A leucine on one of the target's helices lies amid the site, with other hydrophobic side chains nearby and polar residues around them. The target is a YcgL domain-containing protein from Xanthomonadaceae, possibly just one domain of it, and the binder is a 94-residue minibinder. None of these binders has been made or tested, so every structure and every effect on binding is a prediction.

Target sequence: MLLIDISESTIFHGHEMSRKPWAYQSELAVRPPIAVVDEATFIQQNLKPSATTQDLEQLLLRSEQAATTLTENGYLVLRKNQVFSSPAEIEAKP

Starting binder: GRLVVALPPDQGYAAVEAEISRDGRVVERARERVGEGAIVYFSLARVYRDGERLVVRLRLLDKNDRVLERLRAEVTARADRPIVIKAEEATPDN

Structure prediction before any mutation:
Amino acid sequence: MLLIDISESTIFHGHEMSRKPWAYQSELAVRPPIAVVDEATFIQQNLKPSATTQDLEQLLLRSEQAATTLTENGYLVLRKNQVFSSPAEIEAKP
Amino acid sequence: GRLVVALPPDQGYAAVEAEISRDGRVVERARERVGEGAIVYFSLARVYRDGERLVVRLRLLDKNDRVLERLRAEVTARADRPIVIKAEEATPDN
């Protein structure tokens, strides 16, 4: 039962009555939660001195898979080197 | 495309210049600063075809733009994957 939804009945909008549907789409489009991944530190901590380029490729792939999982769960994912600064609470580890 | 270069840490590298060649011709040059994690990310202007053989030459620079190392790597581009070079595995380009 899709009750909250939306917009056809009482509105709640009802709160808010008569709000237009395009407002919902706008709000959904602009507000994902954000996660920041410090991929470079992850690689440095896990790349052994004897590691090969293939080992580095595997670490990069693991980081990408973790980011993809976050994106599938609704997060906007950034690498830490893409941000000027970030609070620790939004950092995710691969 | 993307290029990721892993450097040995704490060697005084401050920047990396990359030169990408195909069929003996330079097709792209890029430069990036070395951040705290010693993993250098390049956003390349060109998109390389899957399976394309490339030569990447790297110049590892100190804070005064002096060349500390010259390296060469032969790589094969893969669709939707970064080109990856571990500097310690690359060949000296003397």

That leucine is the target's Leu56. At the start, the binder's Val84, on strand 7, rests against it and against Thr53, Glu57 and Leu60 of the same helix, while Val4 on strand 1 also meets Leu60. From strand 4, the binder's Ile39 and Tyr41 reach the target helix bearing Glu39, Ala40 and Ile43. The binder's Lys86 and Glu89 engage the stretch from Leu47 to Thr53, mostly loop, that links these helices. Every mutation is in the binder, and each mutant is built on the running best and compared with it.

The takeaway for I39E is that predicted binding deteriorates sharply. The binder's Ile39 sits against the target's Ala40 and Ile43, and with glutamate in its place the binder cannot be reliably positioned on the target. Neither target side chain can hydrogen-bond to a carboxylate, so the likely cost is that of taking a charge out of water and giving it nothing in return. Ile39 stays.

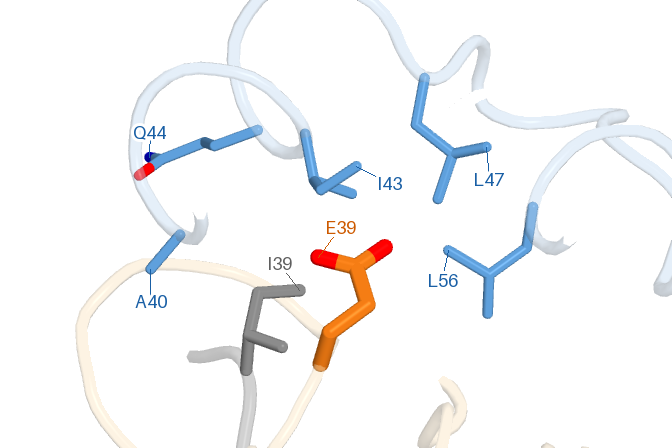
I39E is shown near the target's Ala40, Ile43 and Gln44, with the old side chain in gray, the new one in orange and target residues in blue. Throughout, dashed lines are the polar contacts of just the one model drawn; a bond that most other predictions lack is treated as absent in the text.

V84T, applied to the starting design, yields a binder predicted to be about equivalent to it. Threonine has valine's branched shape, with a hydroxyl replacing one methyl. It gives up valine's contacts with the target's Thr53, Leu56 and Leu60, but stays against Glu57 and hydrogen-bonds to it, while the binder's Ala6 comes to rest on Leu56. The gains plausibly offset the losses, and the mutation is not kept.

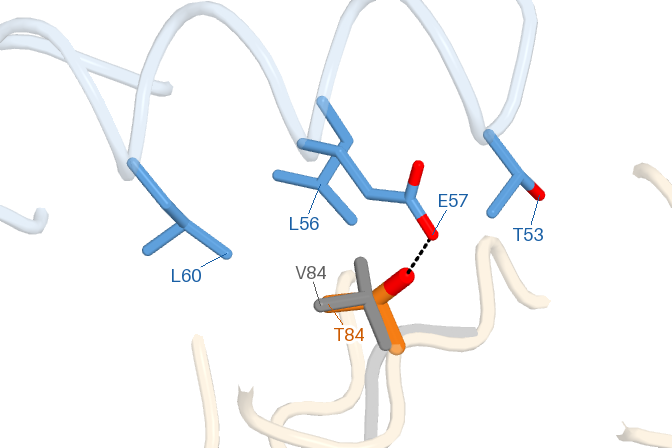
V84T is shown beside the target's Thr53, Leu56, Glu57 and Leu60.

The flag on K86H is a predicted loss of affinity. Lys86, on strand 7, lies along the target's Leu47 and Ala51 and hydrogen-bonds to the backbone of Pro49 and Ala51. The histidine mutant has no dependable modelled complex, so its contacts cannot be read. One possibility is that the short, polar ring forfeits lysine's reach without fitting the loop in some other way. The starting design remains the running best.

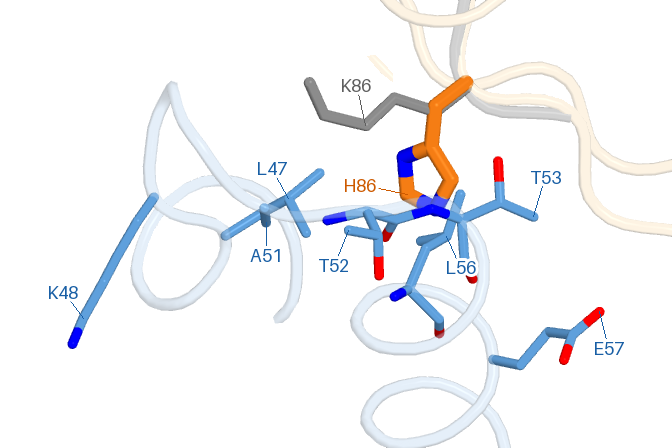
K86H is laid onto the earlier design's pose, near the target's Leu47, Ala51 and Thr52.

Mutant K86Y is annotated as affinity-enhancing in the prediction. Tyrosine keeps the contacts with the target's Leu47 and Ala51 and adds Thr52, although lysine's hydrogen bonds to the loop backbone disappear. Elsewhere, the binder's Ala6 gains contact with the target's Leu56, and its Glu89 stops pressing against Thr53. A broad, uncharged side chain may suit this partly hydrophobic surface better than lysine does, though histidine shows that a ring alone is not enough. K86Y is carried forward.

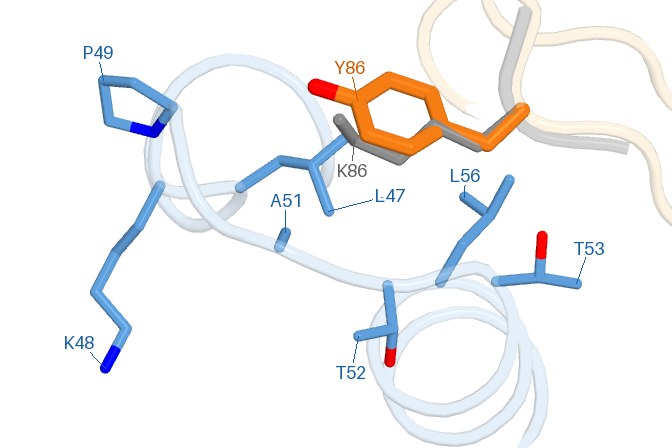
K86Y is shown with the target's Leu47, Pro49, Ala51 and Thr52.

A6L appears strongly detrimental to computed binding. The binder's Ala6, on strand 1, now touches the target's Leu56, but the leucine mutant finds no convincing placement. Leucine against leucine sounds favorable, yet hydrophobic contact helps only where there is room. If a methyl group already spans the gap, three more carbons probably push the surfaces apart. Ala6 is retained.

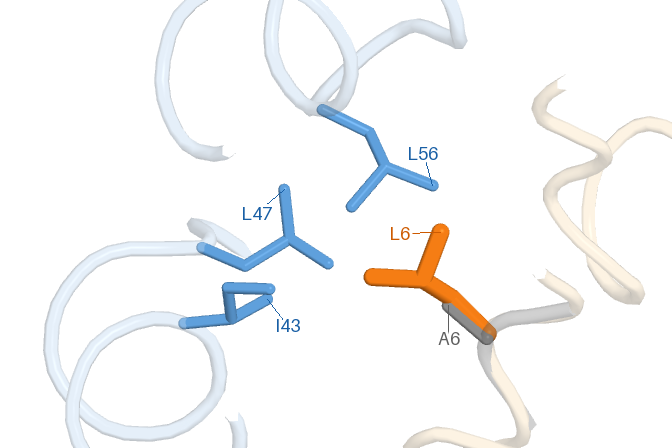
A6L is laid onto the earlier design's pose, beside the target's Ile43, Leu47 and Leu56.

For G37T, the takeaway is that predicted binding improves. Gly37, in a binder loop, has no side chain and only grazes the target's Ala40 and Gln44. Threonine settles against both, and the backbone of the neighboring binder residue, Ala38, gains a hydrogen bond to Gln44. The binder's Val4 loses contact with the target's Leu60, as does its Tyr41 with Arg79. A closer fit between loop and helix seems to outweigh those losses, and G37T joins K86Y in the running best.

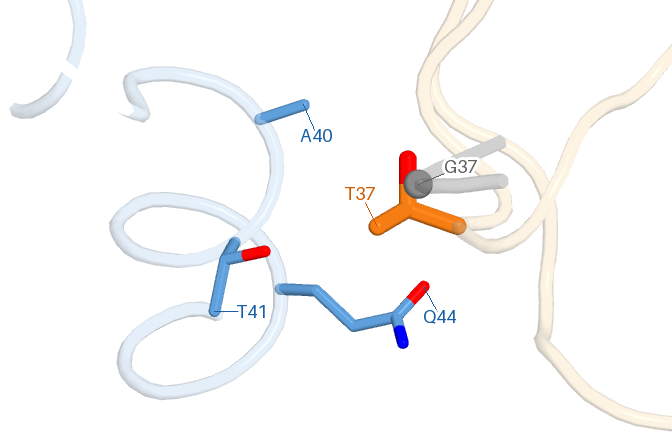
G37T is shown with the target's Ala40, Thr41 and Gln44.

Applying I39V yields a binder expected to match the running best. Valine is one carbon smaller than isoleucine but branches at the same place, and it still meets the target's Ala40 and Ile43. The binder's Thr37 also picks up the target's Thr41, and the backbone of its Tyr86 hydrogen-bonds to Thr53. These additions bring no clear advantage, so Ile39 stays, but the position evidently tolerates a little trimming.

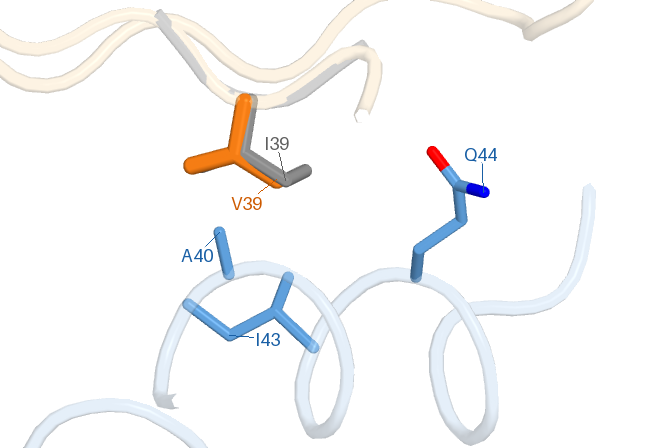
I39V is shown facing the target's Ala40, Ile43 and Gln44.

I39W is flagged for a large predicted loss of affinity. Where isoleucine fits against the target's Ala40 and Ile43, tryptophan leaves the binder without a trustworthy bound arrangement. Its rigid double ring is probably too bulky for the space between strand and helix, however hydrophobic it may be. The mutation is dropped.

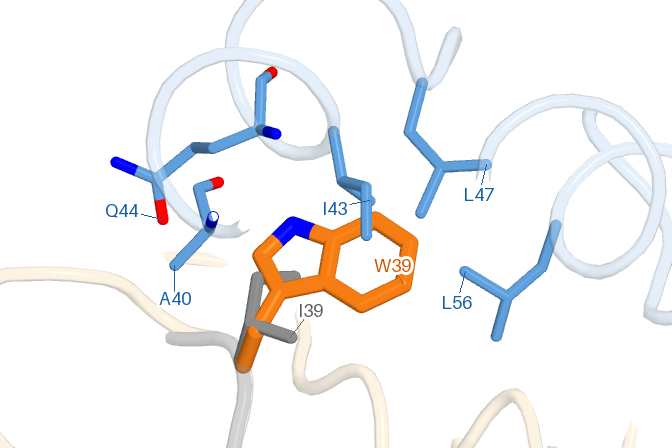
I39W is laid onto the earlier design's pose, among the target's Ala40, Ile43, Gln44 and Leu47.

The double mutant A6L with Y86D is annotated as severely affinity-lowering in the model. In the running best, Ala6 meets the target's Leu56 and Tyr86 covers Leu47, Ala51 and Thr52; the mutant cannot be placed with any certainty. Aspartate would bring a charge close to hydrophobic side chains and backbone carbonyls, which could be unfavorable. However, A6L alone already causes a large predicted loss, so this result cannot tell us what Y86D does. Neither is kept.

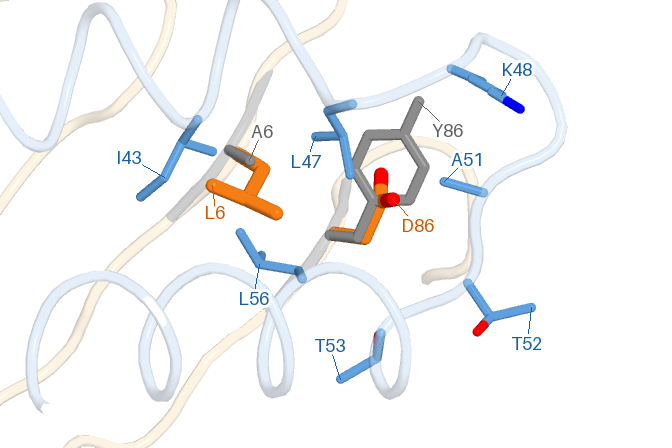
Y86D and A6L are laid onto the earlier design's pose, near the target's Leu47, Ala51, Thr52 and Leu56.

R81N appears detrimental to predicted binding. The binder's Arg81, in a loop, forms a salt bridge with the target's Glu64, whereas the shorter, neutral asparagine makes no lasting contact with the target. The binder's Glu89 regains its close fit against the target's Thr53, but apparently that does not make up for the missing charge pair. Arg81 stays.

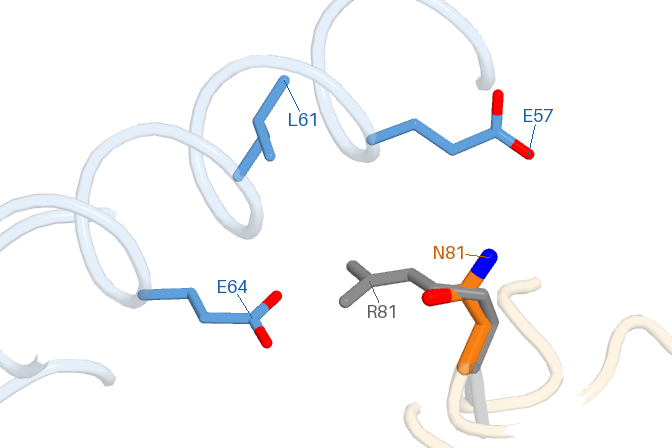
R81N is shown with the target's Glu57, Leu61 and Glu64.

With I39L, the takeaway is that modelled binding deteriorates greatly. Leucine touches the target's Ala40 and Ile43 just as isoleucine does, so the contacts do not explain the result. Shape offers a hypothesis: isoleucine and valine both branch at the beta carbon, next to the backbone, which suits a strand, while leucine, glutamate and tryptophan do not. That distinction fits all of these substitutions, and Ile39 is retained.

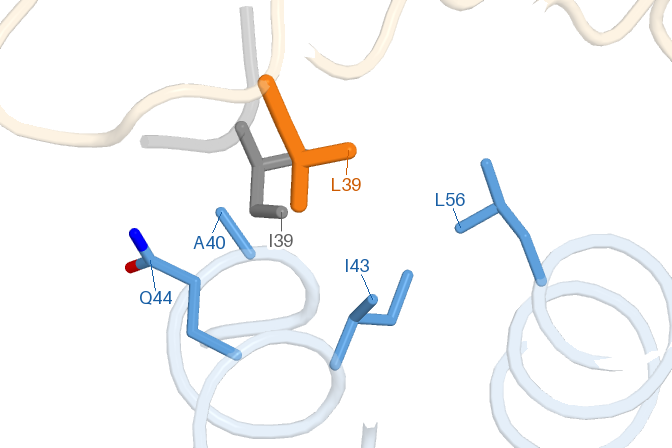
I39L is shown beside the target's Ala40, Ile43, Gln44 and Leu56.

R2P, applied to this binder, yields a much looser predicted complex. The binder's Arg2, on strand 1, lies near the target's Arg79, so removing its positive charge might seem helpful. Yet the proline mutant has no reliable position on the target. Proline lacks a backbone amide hydrogen and restricts the chain's geometry, so it may disrupt the strand at a cost exceeding any relief from repulsion. The running best is unchanged.

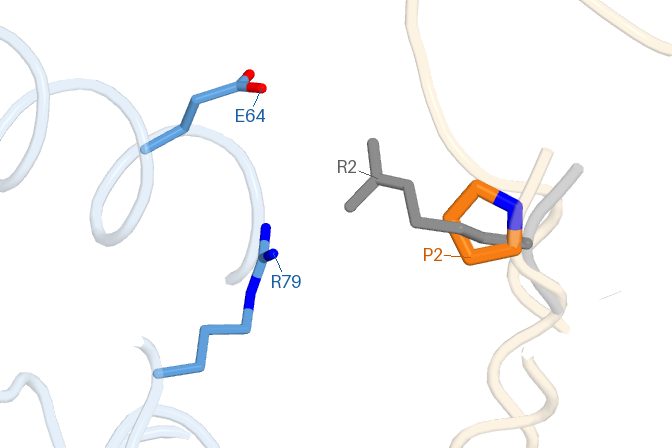
R2P is laid onto the earlier design's pose, near the target's Glu64 and Arg79.

The flag on V84A together with E88S is a predicted affinity gain. Val84 touches the target's Leu56, Glu57 and Leu60, whereas alanine keeps only Leu56. The binder's Glu88, in a loop, has no persistent target contact, and serine there just brushes Pro49. Meanwhile the binder's Val4 regains the target's Leu60, the backbone of its Tyr86 hydrogen-bonds to Thr53, and its Arg81 loses the salt bridge to Glu64. Smaller side chains may let the binder settle differently, but neither mutation is tested alone, so the credit belongs to the pair. Both are carried forward.

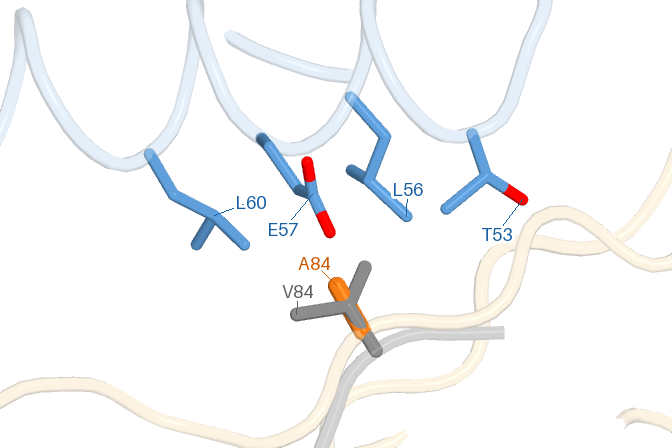
V84A is shown against the target's Thr53, Leu56, Glu57 and Leu60.

The mutant combining A84T and E89L is annotated as strongly lowering predicted affinity. Thr84 exchanges alanine's contact with the target's Leu56 for Glu57 and Leu60, hydrogen-bonding to Glu57. In the binder's loop, Leu89 still touches the target's Thr52 but cannot make glutamate's hydrogen bonds to the backbone and side chain of Thr53. The binder's Tyr86 also loses its contact with Thr52 and its backbone hydrogen bond to Thr53. Since threonine at 84 is tolerated in the starting design, suspicion falls on E89L, though the background differs and either mutation could contribute. Neither is kept.

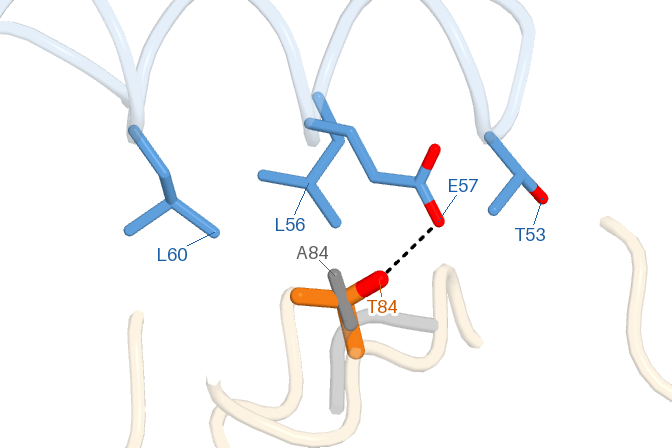
A84T is shown with the target's Thr53, Leu56, Glu57 and Leu60.

I85M appears inconsequential for predicted binding. On strand 7, both isoleucine and methionine only skim the target's Thr53 and Leu56, although the binder's Tyr86 gains some contact with Thr53. Side chains alternate between the faces of a strand, so with 84 and 86 facing the target, 85 probably points mostly away. Ile85 stays.

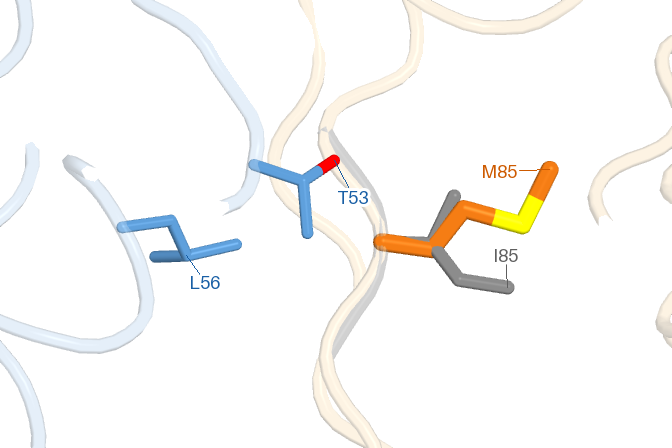
I85M is shown near the target's Thr53 and Leu56.

The takeaway for Y86S is that computed binding holds steady. In the running best, Tyr86 lies against the target's Leu47, Ala51 and Thr52, hydrogen-bonds to the backbone of Lys48, and uses its own backbone to bond to Thr53. Serine keeps the Thr52 contact and the bond to Thr53, and its hydroxyl finds the backbone of Ala51. That new hydrogen bond may compensate for losing the ring. Tyr86 remains in the running best.

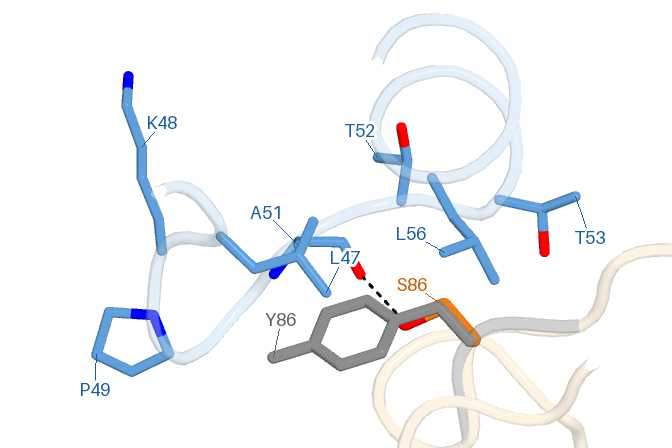
Y86S is shown with the target's Leu47, Lys48, Ala51, Thr52 and Thr53.

Applying Y86M yields a binder modelled as roughly equal to the running best. Methionine loses the hydrogen bond to the target's Lys48, but its flexible chain covers Leu47, Ala51 and Thr52 and extends to Thr53 and Leu56. Elsewhere, the binder's Tyr41 loses contact with the target's Asn81. Tyrosine, serine and methionine all share the backbone hydrogen bond to Thr53, which may be why this background accepts such different side chains. The mutation is not carried forward.

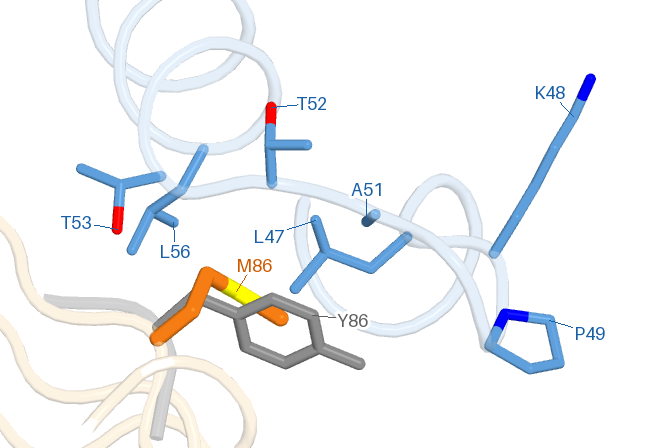
Y86M is shown with the target's Leu47, Ala51, Thr52, Thr53 and Leu56.

V4A combined with A84K is flagged for a large loss of predicted affinity. The binder's Val4 and Ala84 rest on the target's Leu60 and Leu56 respectively, and no credible complex emerges once both are changed. Shortening Val4 could leave a gap, while lysine could crowd the leucines with a long, charged chain, despite the target's Glu57 nearby. The two effects cannot be separated, and neither mutation is kept.

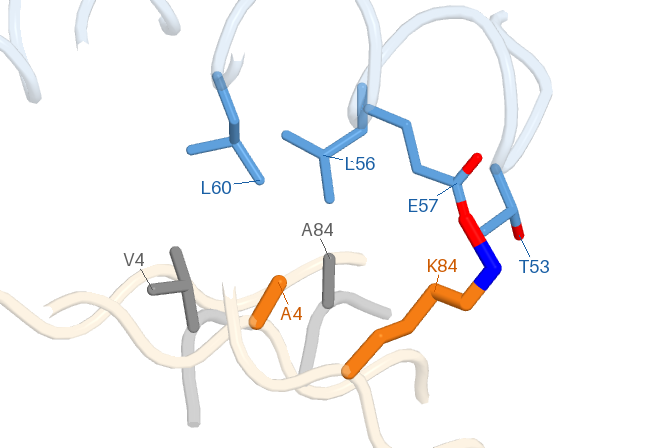
A84K and V4A are shown near the target's Thr53, Leu56, Glu57 and Leu60.

The best design overall carries G37T, V84A, K86Y and E88S. It is predicted to bind far better than the start, and its interface is modelled with confidence.

Final binder: GRLVVALPPDQGYAAVEAEISRDGRVVERARERVGETAIVYFSLARVYRDGERLVVRLRLLDKNDRVLERLRAEVTARADRPIAIYASEATPDN

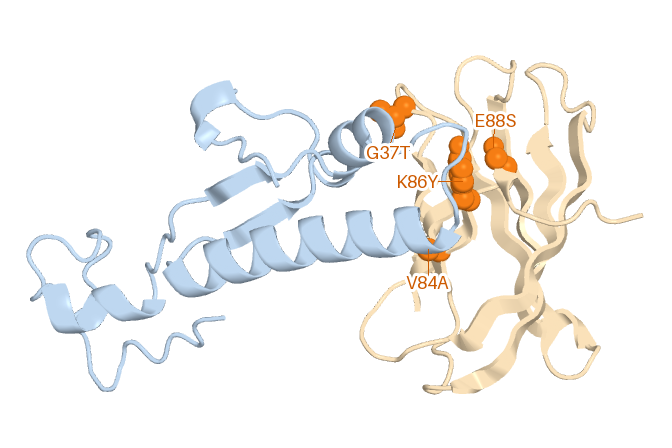
The whole final complex is shown with the target in pale blue, the binder in pale orange and the side chains that differ from the start as orange spheres.

Against this target, the predictions favor compact hydrophobic side chains facing the helices. The binder's Ala6 and Ala84 meet the target's Leu56, and its Val4 meets Leu60, although alanine at 84 is supported only in company with Ser88. Binder position 39 does best with isoleucine or valine against the target's Ala40 and Ile43. Threonine at 37 extends that surface, with the neighboring backbone bonding to the target's Gln44. The binder's Tyr41 hydrogen-bonds to the target's Glu39, but is never varied.

Along the target's loop, the predictions favor tyrosine at binder position 86, with serine or methionine about as good in the final background. They also favor designs that keep the hydrogen bonds to the target's Thr53 from Glu89 and from the backbone of residue 86. Arginine is preferred to asparagine at binder position 81, though its salt bridge is absent from the final complex. The binder changes to avoid are leucine at 6, glutamate, leucine or tryptophan at 39, histidine at 86 and proline at 2, along with the pairs V4A with A84K and A84T with E89L.